Side-chain substitutions in a minibinder for the molybdopterin synthase catalytic subunit

The site on the bacterial molybdopterin synthase catalytic subunit poses a mixed chemical problem: a binder must pair with an exposed strand edge while fitting the neighbouring helices, where hydrophobic and charged side chains lie close together. All structures and binding outcomes here come from prediction, and none is measured.

Target: MHEPLPVAEAVSFLQTPEAGGLALFLGTTRRWTDDRETLSLFYEAYEPMALAEMGRLSDEALRRWPVRRLCLWHRLDDVPAGEISVLVGVATPHRAEAFEACRFLIDTLKRQVPIWKRETLSDGQNVWVEEGIPESKSR

Starting binder: MTSEELERILEAARRVAEEDDEDDEEELERLAAEFGAKPVVVRPNPDDGYFVLFLAGGSLMVLFFRRN

This is the structural model for those sequences.
């Protein structure tokens, strides 16, 4: 039996009387891609660097929007298809900032945080997905 | 980390965020140690709040709350 995802508790943490906007993004793994069945994803990270980068993204969001509460959560290791692998939550005084900050956080997390994924397919193949780290050295 | 432990961390962070207590940093560090999340990084934001950064078995998590 796998551990339940504490989404309700994350929402409770994000709630505060100072915020009237709460935006939440939940990323899940799709079961089917081009007639192939994905059984699970394996997420790997350079964990100290990934955590530091998630902290920097949070600092940027705090600078750009009036964030009251924030939660970034990403699973590592095996995540069965259909389970939630990432949560981004932001609470701000008004909903426009919540949507903007939430979108920024998930888009930038996917682009800049060093987390890689490997798909395990129903035919037994393992396929690495080349996403998540931009060419930072080109600048 | 179990979902029950994650729930307790989230509730404790909320309680620290809601209470107007000068010992908030000590309390947060004590709670992080009590829950056994590793590695645990608690980083105060000197302008207006705290980050609680931790890595627990199979997860990366960042929490932030504003006190003012």
């Amino acid at each position: 039996m796998h551990e339940p995802l504490p989404v309700a508790e994350a929402v409770s943490f994000l709630q505060t009387p100072e915020a009237g906007g709460l935006a939440l993004f939940l990323g899940t793994t799709r079961r089917w891609t081009d007639d192939r069945e994905t059984l699970s994803l394996f997420y790997e990270a350079y964990e100290p660097m990934a955590l530091a980068e998630m902290g920097r993204l949070s600092d940027e969001a705090l600078r750009r929007w009036p964030v009251r509460r924030l939660c970034l959560w990403h699973r590592l290791d095996d995540v069965p298809a259909g389970e939630i692998s990432v949560l981004v939550g932001v609470a701000t005084p008004h909903r426009a900032e919540a949507f903007e900050a939430c979108r920024f956080l998930i888009d930038t997390l996917k682009r800049q945080v060093p987390i890689w994924k490997r798909e395990t397919l129903s035919d037994g193949q393992n396929v690495w997905v080349e996403e998540g780290i931009p060419e930072s050295k080109s600048r | 980390m179990t979902s029950e432990e994650l729930e307790r961390i989230l509730e404790a962070a909320r309680r620290v965020a809601e209470e107007d207590d000068e010992d908030d940093e000590e309390e947060l560090e004590r709670l992080a140690a009590e829950f056994g999340a590793k590695p645990v990084v608690v980083r105060p934001n000197p302008d207006d709040g705290y980050f609680v950064l931790f890595l627990a078995g199979g997860s990366l998590m960042v929490l932030f709350f504003r006190r003012n």

The 68-residue binder lays its third strand along target L70, L72, H74 and L76, with its first helix near target F13. The starting design is the initial baseline, and a mutant replaces the baseline only if it is predicted to bind better.

The first mutant changes L to W at position 10 and L to Y at position 60. Binder L10 contacts target E9 and A10, while binder L60 sits among target E47, M54, L76 and I115. Against the baseline, the pair is predicted to leave a far poorer binder. No reliable pose emerges. Either larger ring may crowd the interface, but their effects cannot be separated.

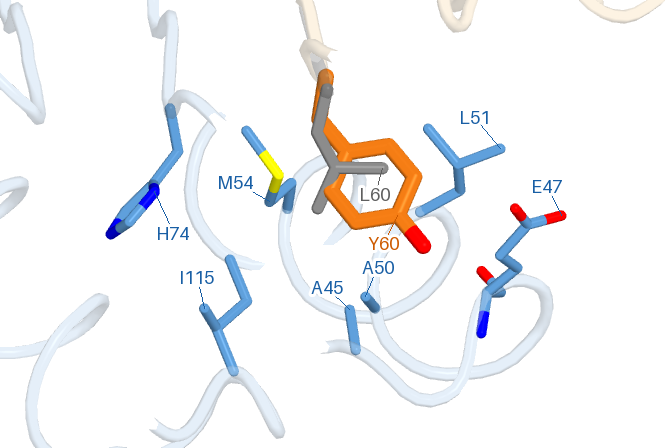
L to Y at position 60 near target E47, M54 and I115, with the old side chain gray, the new one orange and target residues blue. In every panel, a dashed line is a polar contact in that particular model; some don't hold up in repeat predictions, and the text doesn't count them.

The next substitution is L to H at position 63, where the third-strand leucine touches target F13 and C71. Predicted affinity improves, and H63 enters the baseline. The histidine keeps the F13 contact and both packs against and hydrogen bonds to target W73. A polar ring probably suits these aromatic neighbours, although the first helix also changes its contacts, with binder S3 now bonding to target E9 instead of E3.

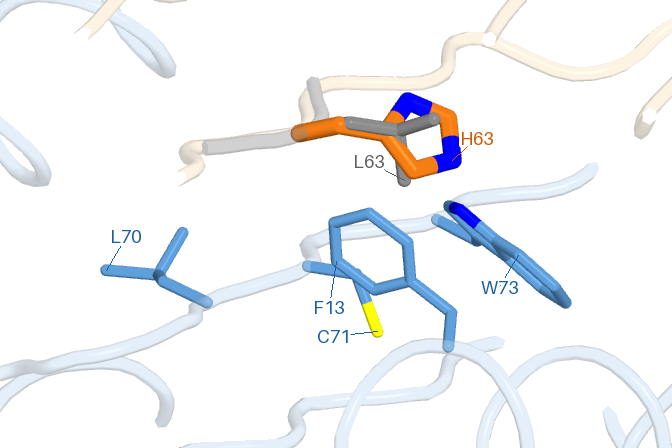
L to H at position 63, with target F13, C71 and W73.

S to A at position 59 alters a serine that, in this baseline, only grazes target L5, H74, R75 and L76. Modelled binding is on par with the baseline, which stands. Alanine is just as peripheral, suggesting that the hydroxyl contributes little.

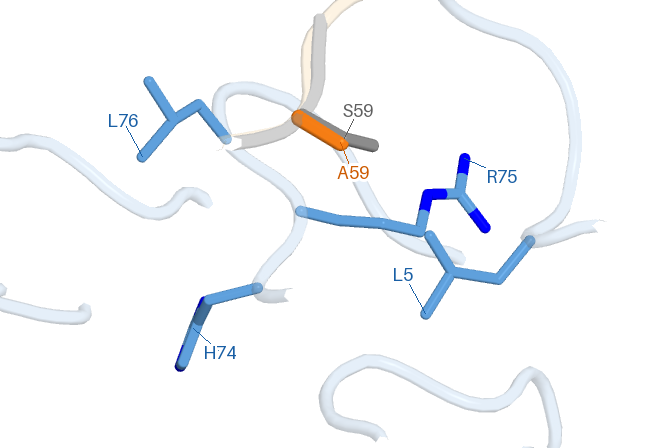
S to A at position 59, with target L5, H74, R75 and L76.

Another mutant combines L to E at position 6 with F to L at position 65. The original residues rest on target W73 and F13, respectively. The mutant is predicted to bind more weakly than the baseline. Binder E6 finds no stable partner, L65 touches target F13 and R69, and binder S3 and L10 lose contacts. A charge replacing hydrophobic packing could be responsible, as could the missing ring.

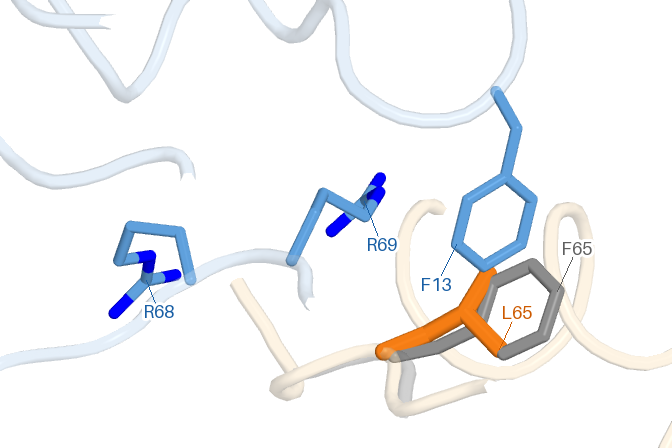
F to L at position 65, with target F13, R68 and R69.

Consider V to I at position 62, where valine meets target M54 and pairs with the backbone of target L72. The substitution makes little difference to predicted binding and is not retained. Isoleucine preserves both interactions, as might be expected of another β-branched residue, though binder S3 and L10 lose contacts.

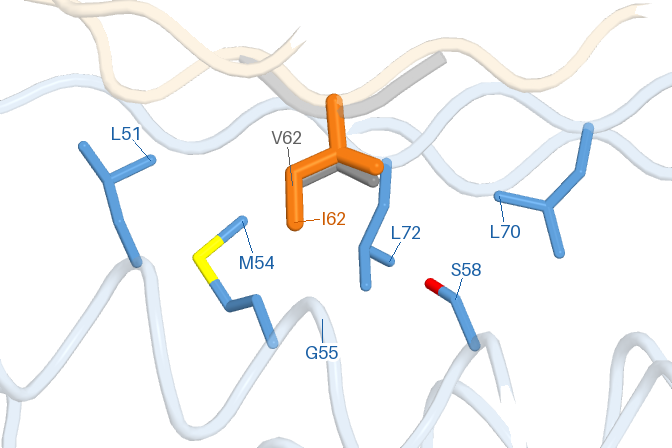
V to I at position 62, with target M54, S58 and L72.

G to A at position 58 comes with S to L at position 59. The glycine bonds to the backbone of target L76, and the serine makes only glancing contacts. Computed affinity is similar to that of the baseline, which is kept. Binder A58 adds packing on target L76 and D77, and L59 on target L5, H74 and R75. These contacts may be too exposed to matter.

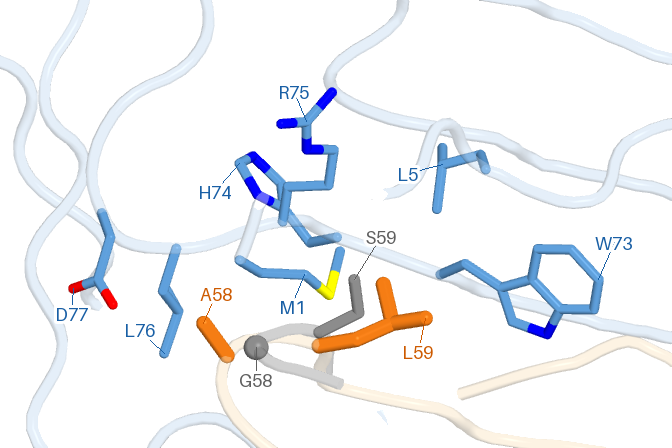
G to A at position 58 and S to L at position 59, with target L5, H74, R75, L76 and D77.

M to L at position 61 replaces a methionine lying against target W73. The substitution is predicted to leave a poorer binder and is dropped. Leucine still touches W73. Binder S3 loses its bond to target E9, but that also happens harmlessly with I62, so the contacts do not explain the decline. A longer, more flexible chain may fit better.

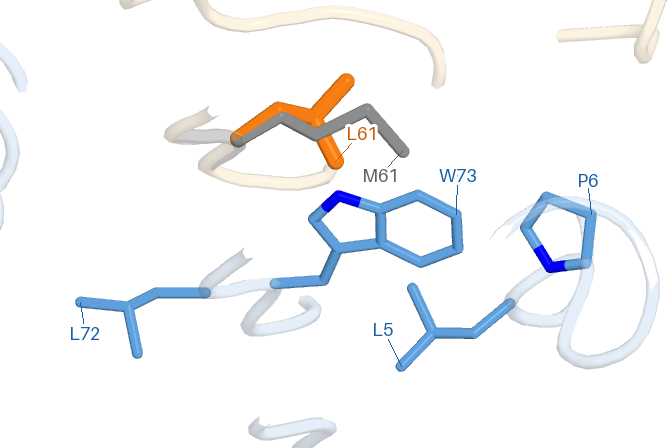
M to L at position 61, with target P6 and W73.

L to Q at position 55 is paired with F to M at position 64. The second-strand leucine touches target E47, and the phenylalanine lies against target L62, V67 and R68. Predicted affinity holds steady, as does the baseline. Binder Q55 keeps its contact and M64 extends to target R69 and L70, while binder R66 loses a backbone bond to target R68. Gains and losses may cancel.

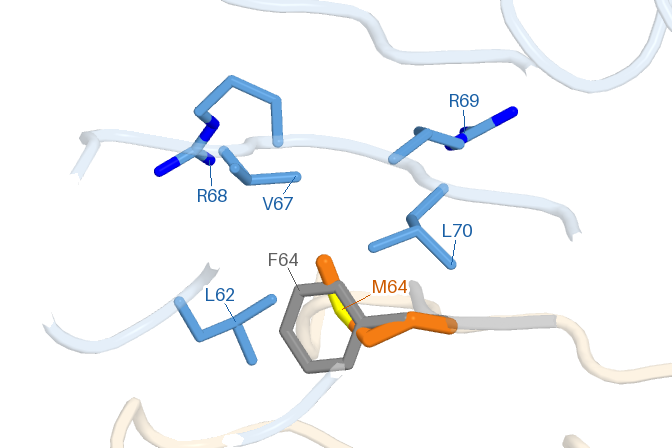
F to M at position 64, with target L62, V67, R68, R69 and L70.

V to M at position 62 and F to Y at position 65 alter residues that contact target M54 and F13, respectively. Modelled binding matches the baseline, and neither substitution is kept. Binder M62 trades M54 for target S58, L70 and L72, while Y65 adds target R69. Both positions seem to tolerate some variation.

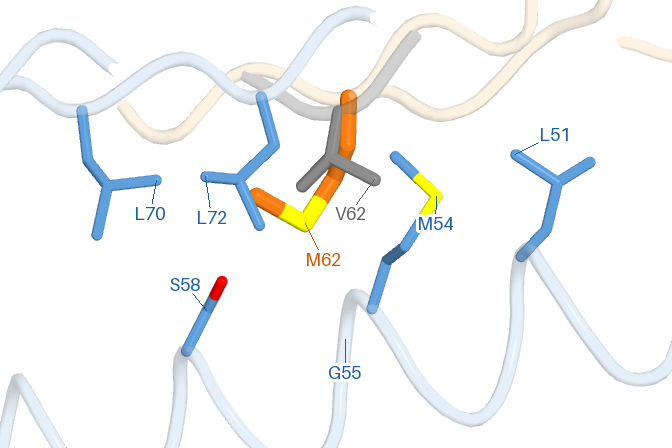
V to M at position 62, with target M54, S58, L70 and L72.

A further mutant carries L to Y at position 10 and F to L at position 64. Binder L10 now rests on target F13, and F64 on target L62, V67 and R68. The mutant is expected to bind far more weakly than the baseline. Binder Y10 still meets F13, but L64 packs only against target L62, and binder L55 loses target E47. Reduced reach at 64 is a plausible cause, as is bulk at 10, a feature shared with the W10 mutant.

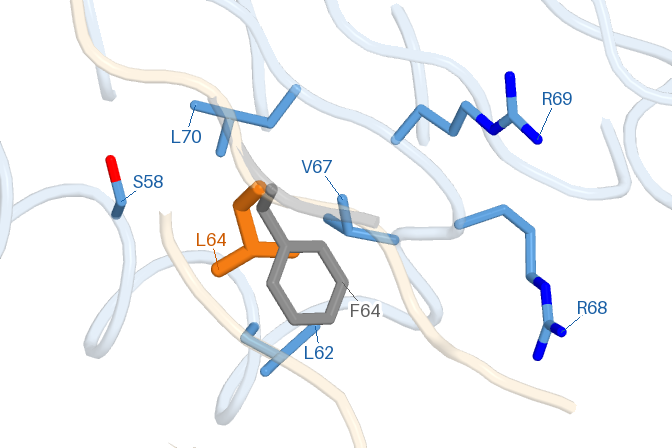
F to L at position 64, with target L62, V67 and R68.

L to G at position 60 removes a side chain surrounded by target E47, L51, M54, L76 and I115. This severely harms predicted binding, and the model cannot place the binder with confidence. Since nothing else changes, the leucine appears to be an anchor. Glycine would leave the pocket empty and may also loosen the strand.

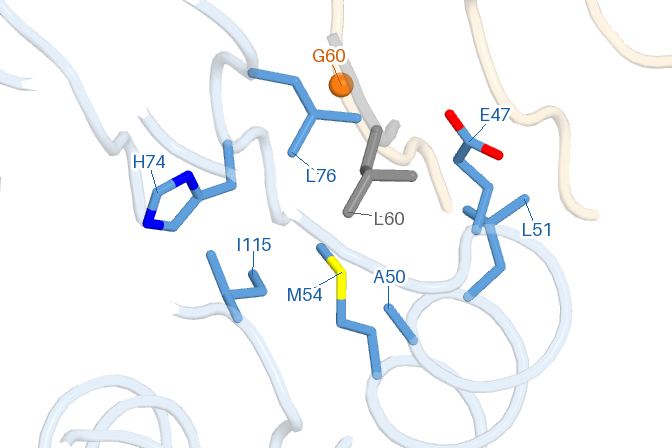
L to G at position 60, overlaid on the earlier design's pose, with target L51, M54, L76 and I115.

N to A at position 45 accompanies F to Y at position 64. The first-strand asparagine brushes target D59 and L62, and the phenylalanine contacts target L62, V67 and R68. Computed affinity is higher, and both substitutions join the baseline. Binder A45 remains marginal, Y64 adds target R69 and L70, and binder P46 reaches target D59. Tyrosine may suit this partly polar patch, but M64 reaches the same residues without a gain, so neither substitution can be credited alone.

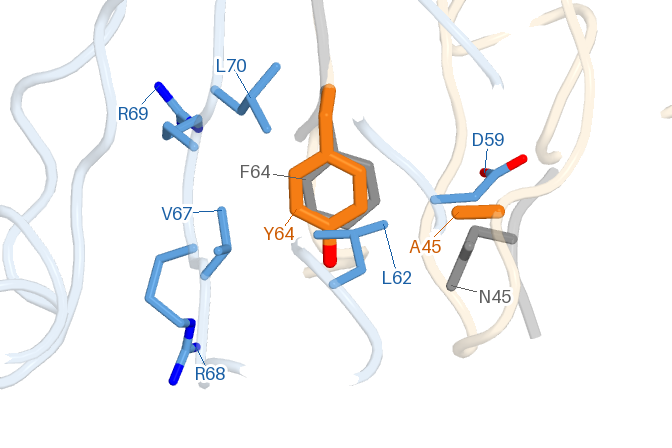
F to Y at position 64 and N to A at position 45, with target D59, L62, V67, R68, R69 and L70.

L to I at position 53 and L to F at position 60 replace a second-strand leucine touching target L51 and the leucine in the pocket beside target M54. The pair is predicted to leave a poorer binder and is discarded. Binder I53 nearly loses L51, whereas F60 keeps the pocket contacts and adds target A45 and A50. The ring may fit less well despite touching more, though I53 could contribute.

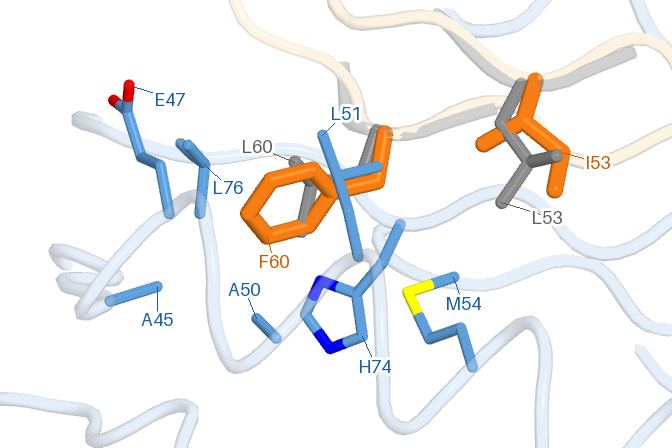
L to F at position 60 and L to I at position 53, with target A45, A50, L51 and M54.

R to K at position 43 is combined with L to V at position 60. The first-strand arginine forms a salt bridge with target D59 and bonds to the backbone of target G55, while the leucine fills its pocket. Predicted affinity declines, so the baseline stands. Binder K43 has no persistent contact, and V60 no longer reaches target E47 or I115. Either the lost salt bridge or an underfilled pocket could account for this.

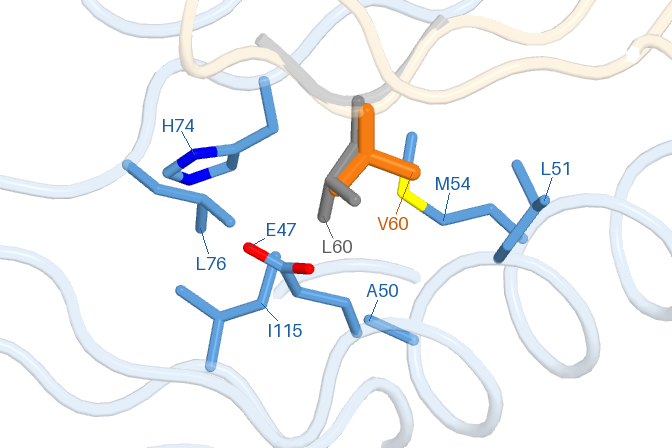
L to V at position 60, with target E47, L51, M54, L76 and I115.

L to A at position 53 and M to R at position 61 alter residues resting on target L51 and W73, respectively. Modelled binding is stronger than that of the baseline, and both are carried forward. Binder A53 scarcely touches L51, which binder V40 now contacts, and R61 spans target P6 and W73. Binder L6 also gains target F13. Arginine's long chain and flat, charged tip may suit the tryptophan, but the smaller residue at 53 may also let the surfaces settle together.

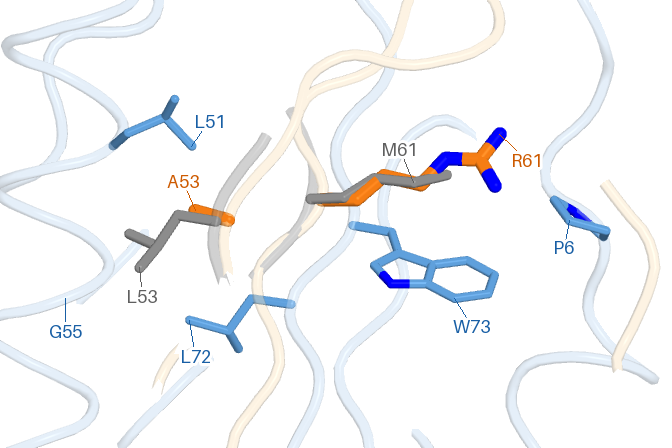
M to R at position 61 and L to A at position 53, with target P6, L51 and W73.

H to L at position 63 restores the starting residue in place of the histidine that touches target F13 and hydrogen bonds to target W73. This mutant is expected to bind far more weakly than the baseline, and the histidine stays. Leucine packs against target F13, C71 and W73 but cannot make the hydrogen bond. Together with the earlier forward substitution, this suggests that the polar ring supplies something hydrophobic contact does not.

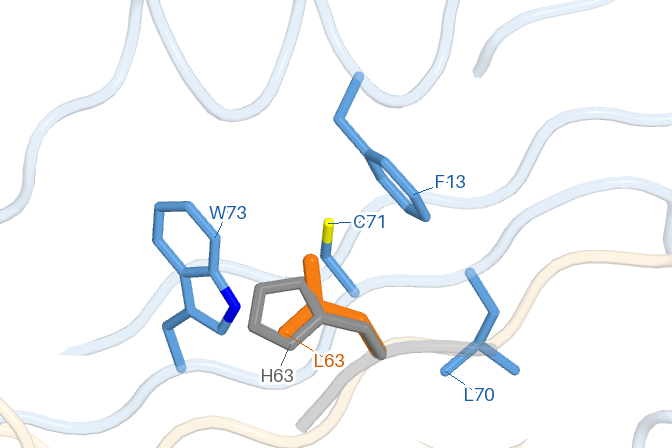
H to L at position 63, with target F13, C71 and W73.

The best design carries A45, A53, R61, H63 and Y64. It has a confidently modelled interface and is predicted to bind far better than the starting design.

Final binder: MTSEELERILEAARRVAEEDDEDDEEELERLAAEFGAKPVVVRPAPDDGYFVAFLAGGSLRVHYFRRN

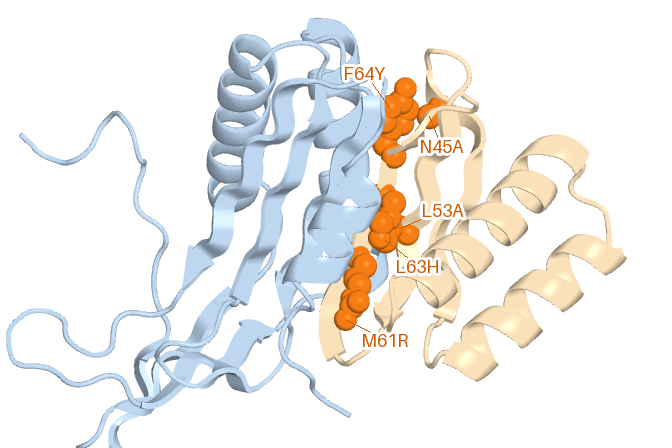
The final complex, with the target pale blue, the binder pale orange and side chains that differ from the start as orange spheres.

For this target, the predictions favor a strand that pairs with the backbone of target L70, L72, H74 and L76 through binder positions 64, 62, 60 and 58. On that strand they favor leucine at 60, in the pocket lined by target L51, M54, L76 and I115, and histidine at 63, bonded to target W73. Support is less direct for a long, flexible side chain at 61 over W73, tyrosine at 64 across target L62, V67 and R68, and arginine at 43 beside target D59. Binder positions 58, 59 and 62 accept modest changes without predicted benefit.

The predictions most clearly disfavor glycine at 60 and leucine at 61 or 63. On the evidence of paired substitutions only, they also argue against valine or aromatic rings at 60, large rings at 10, glutamate at 6, and leucine at 64 or 65.